# Nanobody variants against a bacterial GIY-YIG nuclease family protein

This site asks one binder to meet several kinds of chemistry. The target, a bacterial GIY-YIG nuclease family protein, presents a strand of aromatic and acidic residues, a largely nonpolar helical patch and several arginines. A binder must cover the nonpolar surface without leaving buried polar groups unpaired.

Target sequence: MKEHRYFVYILTNAGRTVLYTGVTNDLARRLQEHAGGTHDGFTKKYRVRHLLYYEEFGWIQEAIAREKQIKSWPRRRKEALVGSVNPGWVFLEGSFRNVIPGDKP

Starting nanobody: QVQLQESGGGLVQAGGSLRLSCTTSGFISSIIVVSWFRQAPGEEREFVGAILARGGTTYYADSVKGRFTISRDNAKNTFYLQMNSLKTEDTAVYYCAALVESAVPDEPLLYWGQGTQVTVSS

All structures and outcomes here are computed predictions, and no binding has been measured. Numbering is sequential along each chain and follows no antibody scheme. Mutations are always in the binder, whose three binding loops are CDR1, CDR2 and CDR3. Each candidate is built on the running best, initially the starting nanobody.

## The target strand and the helical patch

The first candidate changes leucine 52 to aspartate and proline 108 to histidine. Leu52 in CDR2 rests against target Tyr53 and Glu55, and Pro108 in CDR3 against target Ala80. In the prediction, this mutant looks like a large step backward. It has no reliable pose. A carboxylate beside target Glu55 may be repelled, although the histidine could also be responsible.

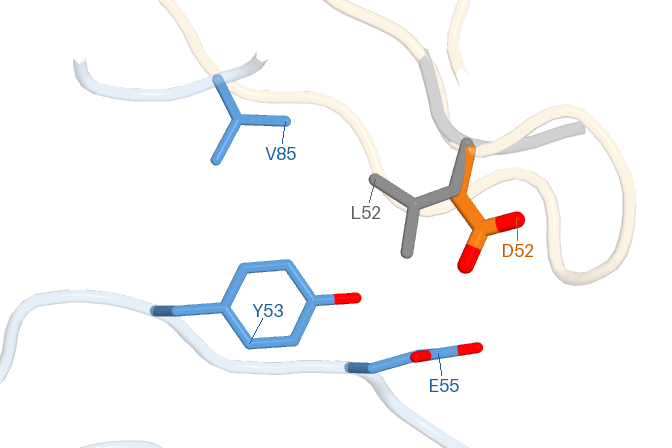
Leucine 52 to aspartate, overlaid on the earlier pose, with the old side chain gray, the new one orange and target Tyr53, Glu55 and Val85 blue. The close-ups each come from a single predicted structure, whose polar contacts are dashed; the description keeps to bonds found in a majority of the models.

The next changes threonine 57 to valine and proline 105 to tryptophan. Thr57 in CDR2 contacts target Tyr54 and hydrogen-bonds to the Glu56 backbone, while the backbone of Pro105 in CDR3 bonds to target Arg77. The pair yields a binder predicted to be about equivalent to the running best, and is not kept. Val57 lies against target Tyr54 and Glu56, and Trp105 only grazes Arg77. Valine shares threonine's branched shape, which may preserve the fit.

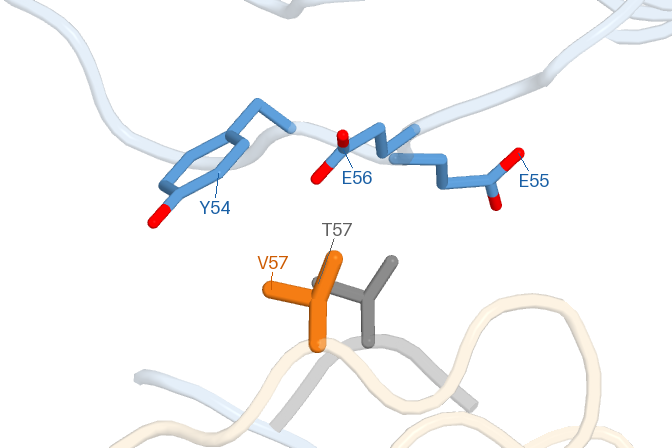
Threonine 57 to valine, beside target Tyr54, Glu55 and Glu56.

Serine 35 to glycine comes with tyrosine 59 to arginine. Ser35 in CDR1 hydrogen-bonds to the target Ser84 backbone. Tyr59 in CDR2 bonds to the target Tyr54 backbone and nestles against Tyr54, Val85 and Leu92. The predicted advantage goes to the running best, by a wide margin. The variant cannot be placed with confidence, perhaps because glycine lacks the hydroxyl or because arginine brings charge into nonpolar surroundings.

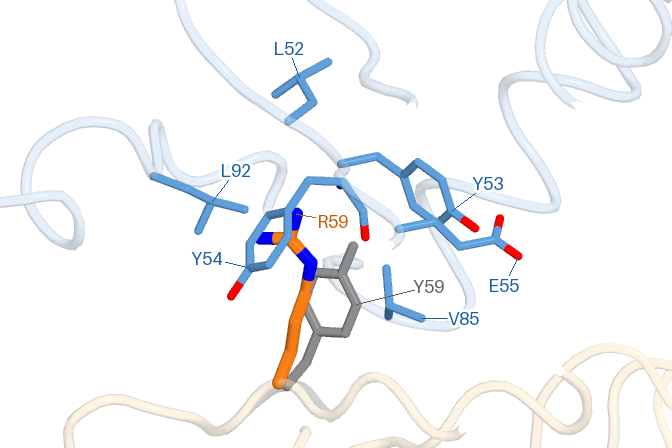
Tyrosine 59 to arginine, overlaid on the earlier pose near target Tyr54, Val85 and Leu92.

Another candidate changes alanine 50 to methionine and aspartate 106 to methionine. Ala50 in CDR2 touches target Val85, while Asp106 in CDR3 touches target Pro74 and bonds through its backbone to Arg76. If these mutations go ahead, the running best is expected to remain much the better binder. No dependable pose emerges. Methionine may be too long for the space at position 50, but its effect there is not isolated.

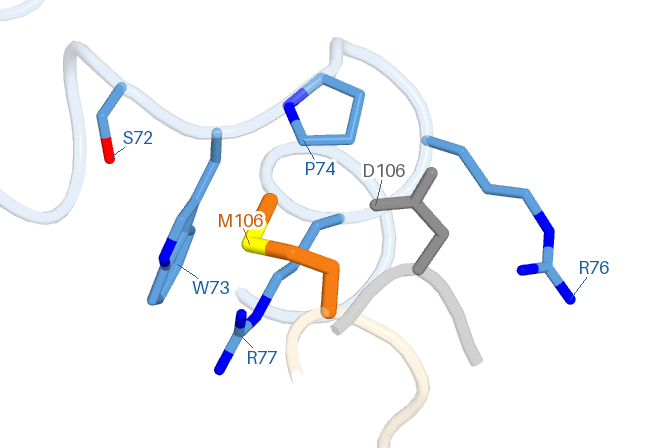
Aspartate 106 to methionine, overlaid on the earlier pose near target Pro74, Arg76 and Arg77.

Tyrosine 59 to leucine and aspartate 106 to tryptophan replace the residues lying against target Tyr54 and Pro74, respectively. As modelled, the mutant looks like a major setback, and its placement is uncertain. Leucine remains nonpolar but cannot make tyrosine's hydrogen bond, and tryptophan may crowd CDR3.

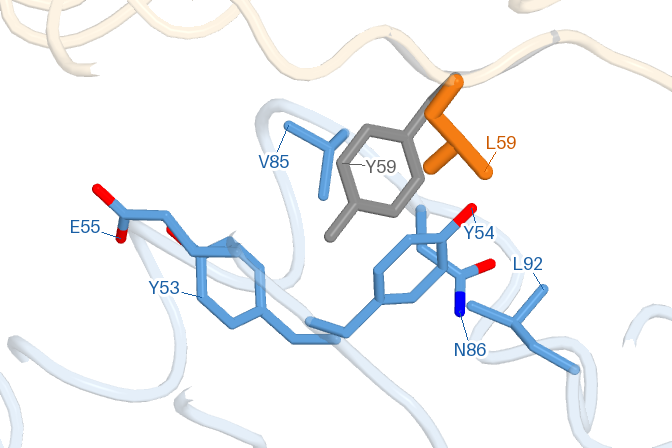
Tyrosine 59 to leucine, overlaid on the earlier pose near target Tyr54, Val85 and Leu92.

## CDR1, CDR3 and the surroundings of target Ser84

Valine 100 to asparagine alters a CDR3 residue with no consistent target contact. It yields a binder predicted to be tighter, which becomes the running best. Asn100 also makes no lasting contact, and the backbone bond from Pro105 to target Arg77 disappears, so the contacts do not explain the gain.

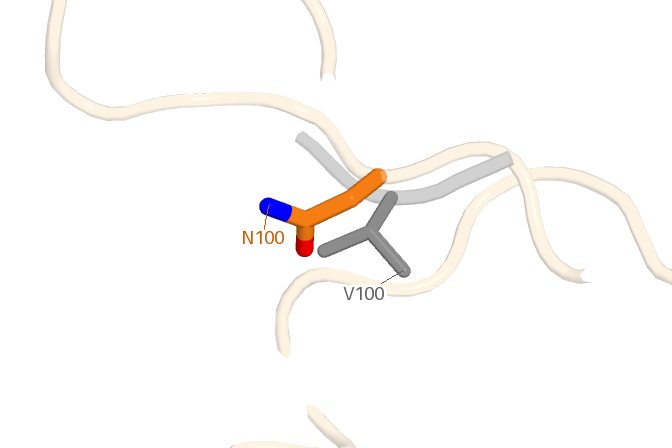
Valine 100 to asparagine, with no target residue close enough to show.

Valine 33 to asparagine is paired with glutamate 101 to glutamine. Val33 in CDR1 covers target Ser84 and Val85, and Glu101 in CDR3 hydrogen-bonds to target Gln69. The computed comparison strongly favors the running best. The variant has no trustworthy pose. Burying a polar amide against target Val85 may be costly, as may removing a negative charge near the target's arginines.

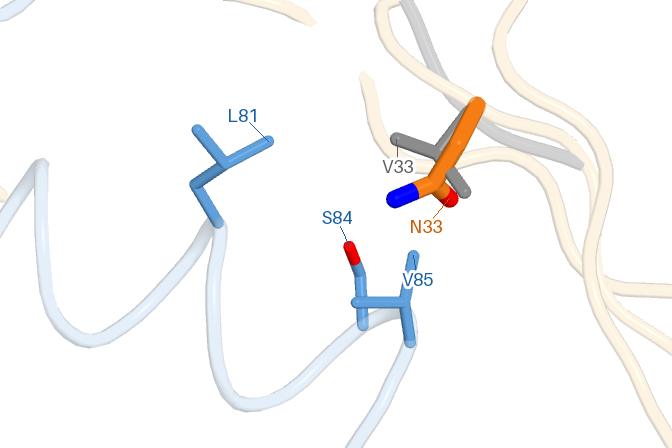
Valine 33 to asparagine, overlaid on the earlier pose near target Leu81, Ser84 and Val85.

Isoleucine 28 to threonine in CDR1 and leucine 110 to glutamine in CDR3 replace residues that do not steadily touch the target. With both in place, the running best is predicted to be outperformed, and both are carried forward. Thr28 still has no regular partner, and Gln110 just brushes target Ser84. Polar side chains may suit these peripheral positions, but the contacts offer little explanation.

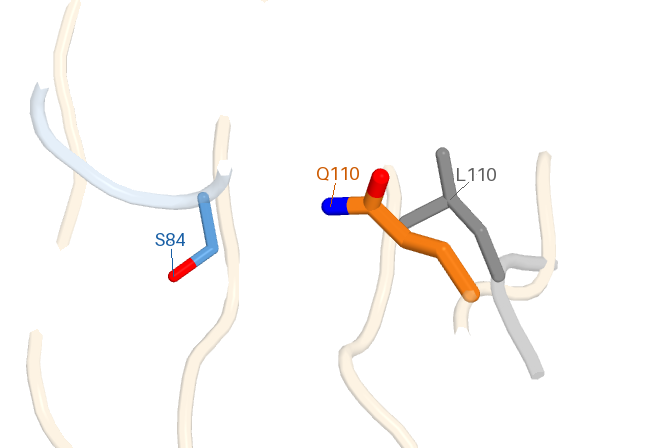
Leucine 110 to glutamine, beside target Ser84.

Leucine 109 to methionine changes a CDR3 residue in faint contact with target Arg76 and Ala80. In the prediction it looks like a wash, and Leu109 stays. Met109 settles against target Ser84, apparently trading one modest contact for another.

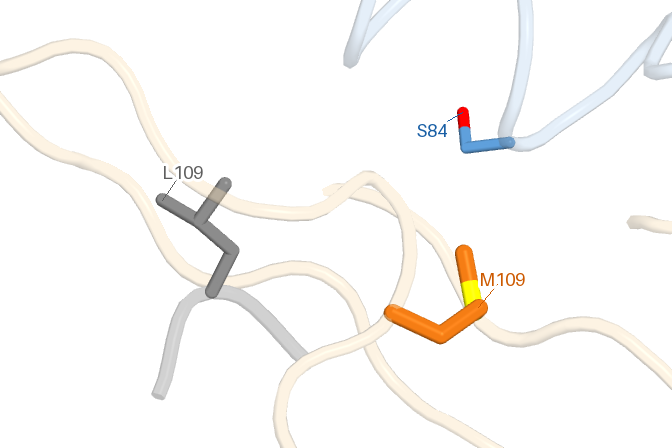
Leucine 109 to methionine near target Ser84, with the old binder overlaid on the new pose.

Valine 104 to glutamate places a charge at a CDR3 position with no persistent target contact. It yields a binder predicted to be far looser, with no reliable pose. No lost contact of Val104 accounts for this. One possibility is that another carboxylate disturbs a loop already carrying Glu101, Asp106 and Glu107.

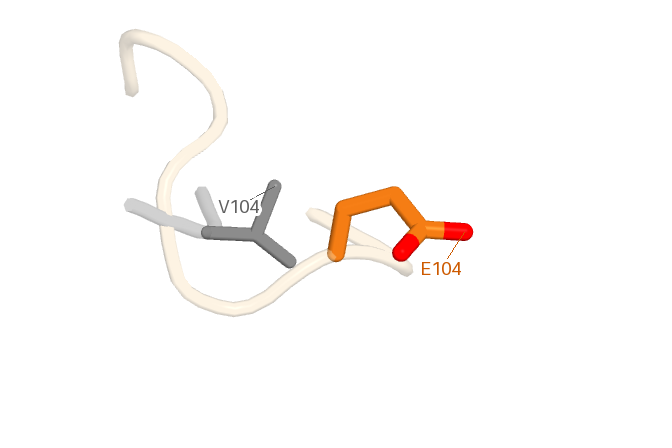
Valine 104 to glutamate, overlaid on the earlier pose with no target residue close enough to show.

Tyrosine 59 to methionine comes with proline 105 to tyrosine. Here Tyr59 bonds to the target Tyr54 backbone and contacts Tyr54 and Val85, while Pro105 only skims target Arg76. Against this variant, the running best holds a large predicted advantage. The new contacts cannot be assigned confidently. Since tryptophan at 105 appears tolerated in an earlier pair, loss of the Tyr59 ring and hydroxyl is the likelier cause.

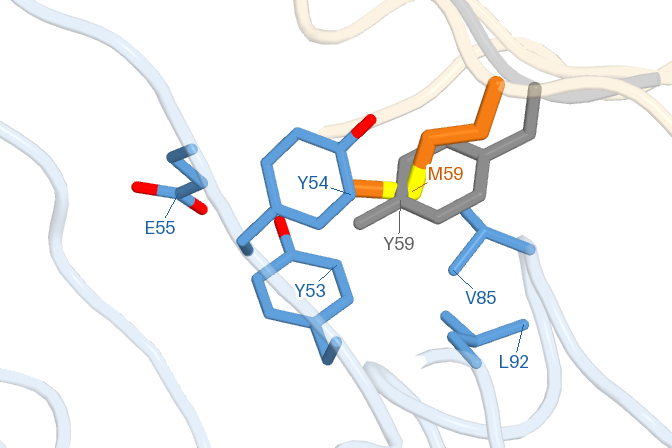
Tyrosine 59 to methionine, near target Tyr54, Val85 and Leu92.

## CDR3 opposite target Arg76 and Arg77

Aspartate 106 to serine and proline 108 to valine alter residues that, in the current running best, no longer hold steady target contacts. If both go ahead, the variant is expected to be the better binder, and it becomes the running best. The Ser106 backbone bonds to target Arg76, and Val108 lies against target Arg77 and Ala80. The backbones of binder Val104, Pro105 and Glu107 gain bonds to Arg77, while framework Phe37 loses contact with target Pro87. The pair may let the loop reshape so that its carbonyls meet the arginines, though neither mutation can be credited alone.

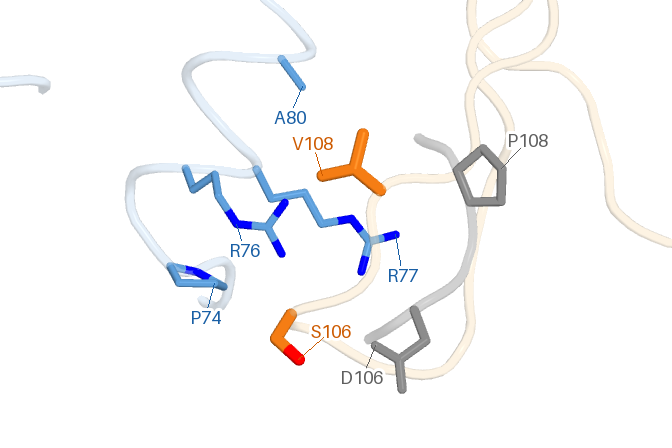
Proline 108 to valine and aspartate 106 to serine near target Pro74, Arg76, Arg77 and Ala80, with the old binder overlaid on the new pose.

Serine 102 to threonine and valine 104 to serine change CDR3 residues whose backbones both bond to target Arg77. The modelled mutant looks like a step backward. Neither new residue keeps a stable contact. Binder Glu101 also loses target Arg66 and Gln69, and binder Arg54 leaves target Phe57, although Phe37 regains target Pro87. These scattered changes suggest that one or both side chains help set the loop's shape.

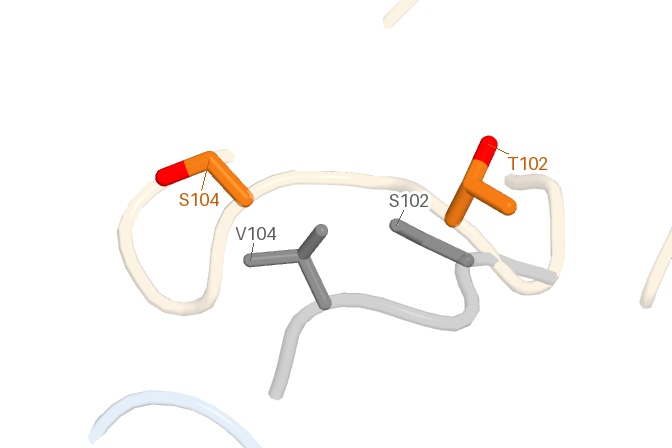
Valine 104 to serine and serine 102 to threonine, with the old binder overlaid on the new pose and no target residue close enough to show.

## CDR2 along the strand, with neighboring CDR1

Threonine 57 to asparagine replaces the residue that contacts target Tyr54 and bonds to the Glu56 backbone. It yields a binder predicted to be much looser. Asn57 makes only glancing contact with target Tyr54, Glu55 and Glu56, and a new salt bridge from binder Glu101 to target Arg77 does not compensate. Given the apparent tolerance of valine, a compact, beta-branched shape probably matters more here than polarity.

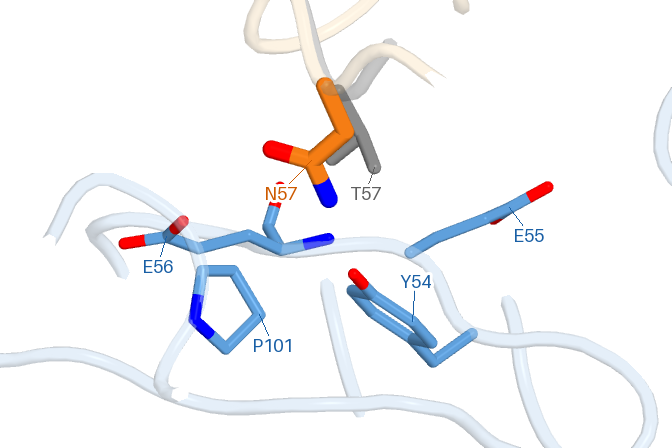
Threonine 57 to asparagine, beside target Tyr54, Glu55 and Glu56.

Serine 35 to threonine accompanies leucine 52 to valine. Ser35 bonds to the target Ser84 backbone, and Leu52 rests on target Tyr53 and Glu55. The predicted advantage lies heavily with the running best, and the variant finds no convincing pose. Although both mutations are conservative, an added methyl may crowd position 35, or valine may fall short of the strand.

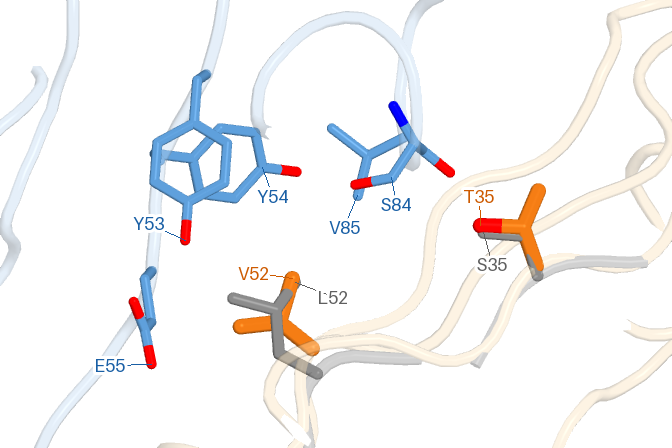
Leucine 52 to valine and serine 35 to threonine, overlaid on the earlier pose near target Tyr53, Glu55, Ser84 and Val85.

Isoleucine 32 to aspartate is combined with tyrosine 59 to tryptophan. Ile32 in CDR1 lightly touches target Arg66, Trp73 and Leu81, while Tyr59 bonds to the target Tyr54 backbone and contacts Tyr54, Val85 and Leu92. If these mutations are made, the running best is expected to remain the better binder. Asp32 forms a salt bridge with target Arg66 but sits near the like-charged Glu55. Trp59 keeps the packing and adds target Tyr53, yet lacks the hydrogen bond. Binder Thr57 also loses its bond to target Glu56, and binder Leu99 its contact with target Ser84. Repulsion, lost hydrogen bonds or both may outweigh the additions.

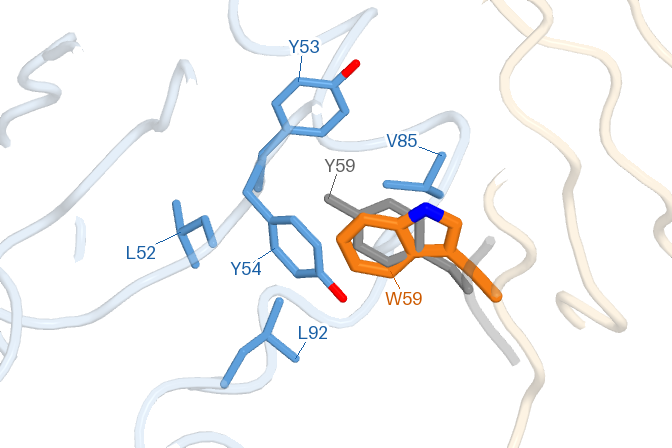
Tyrosine 59 to tryptophan, among target Tyr53, Tyr54, Val85 and Leu92.

## The whole interface

The best design overall carries isoleucine 28 to threonine, valine 100 to asparagine, aspartate 106 to serine, proline 108 to valine and leucine 110 to glutamine. It is predicted to bind far better than the starting nanobody, and its interface is modelled with confidence.

Final sequence: QVQLQESGGGLVQAGGSLRLSCTTSGFTSSIIVVSWFRQAPGEEREFVGAILARGGTTYYADSVKGRFTISRDNAKNTFYLQMNSLKTEDTAVYYCAALNESAVPSEVLQYWGQGTQVTVSS

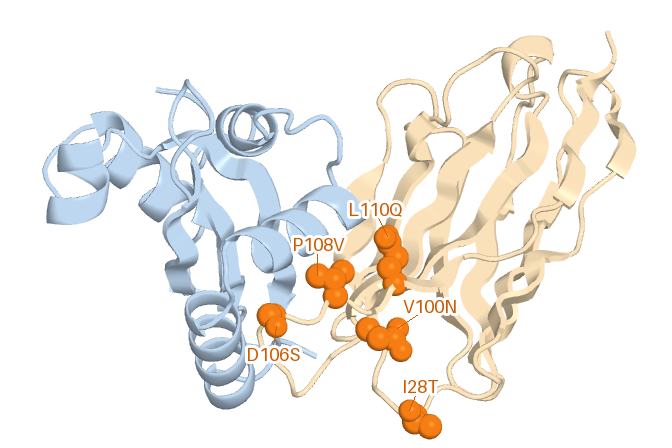
The final complex, with the target pale blue, the binder pale orange and side chains that differ from the start as orange spheres.

Along the target strand, the predictions favor a binder with leucine at 52, a small beta-branched residue at 57 and tyrosine at 59, whose ring packs while its hydroxyl can bond to backbone. Every candidate replacing Tyr59 fares worse, though each carries a second mutation. Around target Ser84 and Val85, the favored binder keeps compact Val33, Ser35 and Ala50, alongside nonpolar Phe47 and Leu99. Binder Arg54 and Glu101 supply charges complementary to target Glu62 and Arg66.

At target Arg76 and Arg77, the predictions favor hydrogen bonds from the CDR3 backbone, in a loop with serine at 102 and 106 and valine at 104 and 108. Neutral polar residues are favored at peripheral position 100 and, as a pair, at 28 and 110. The clearest things to avoid are asparagine at 57 and glutamate at 104. Paired mutations also argue, less directly, against acidic residues near target Glu55 and against added bulk or polarity where small binder side chains meet the helical patch.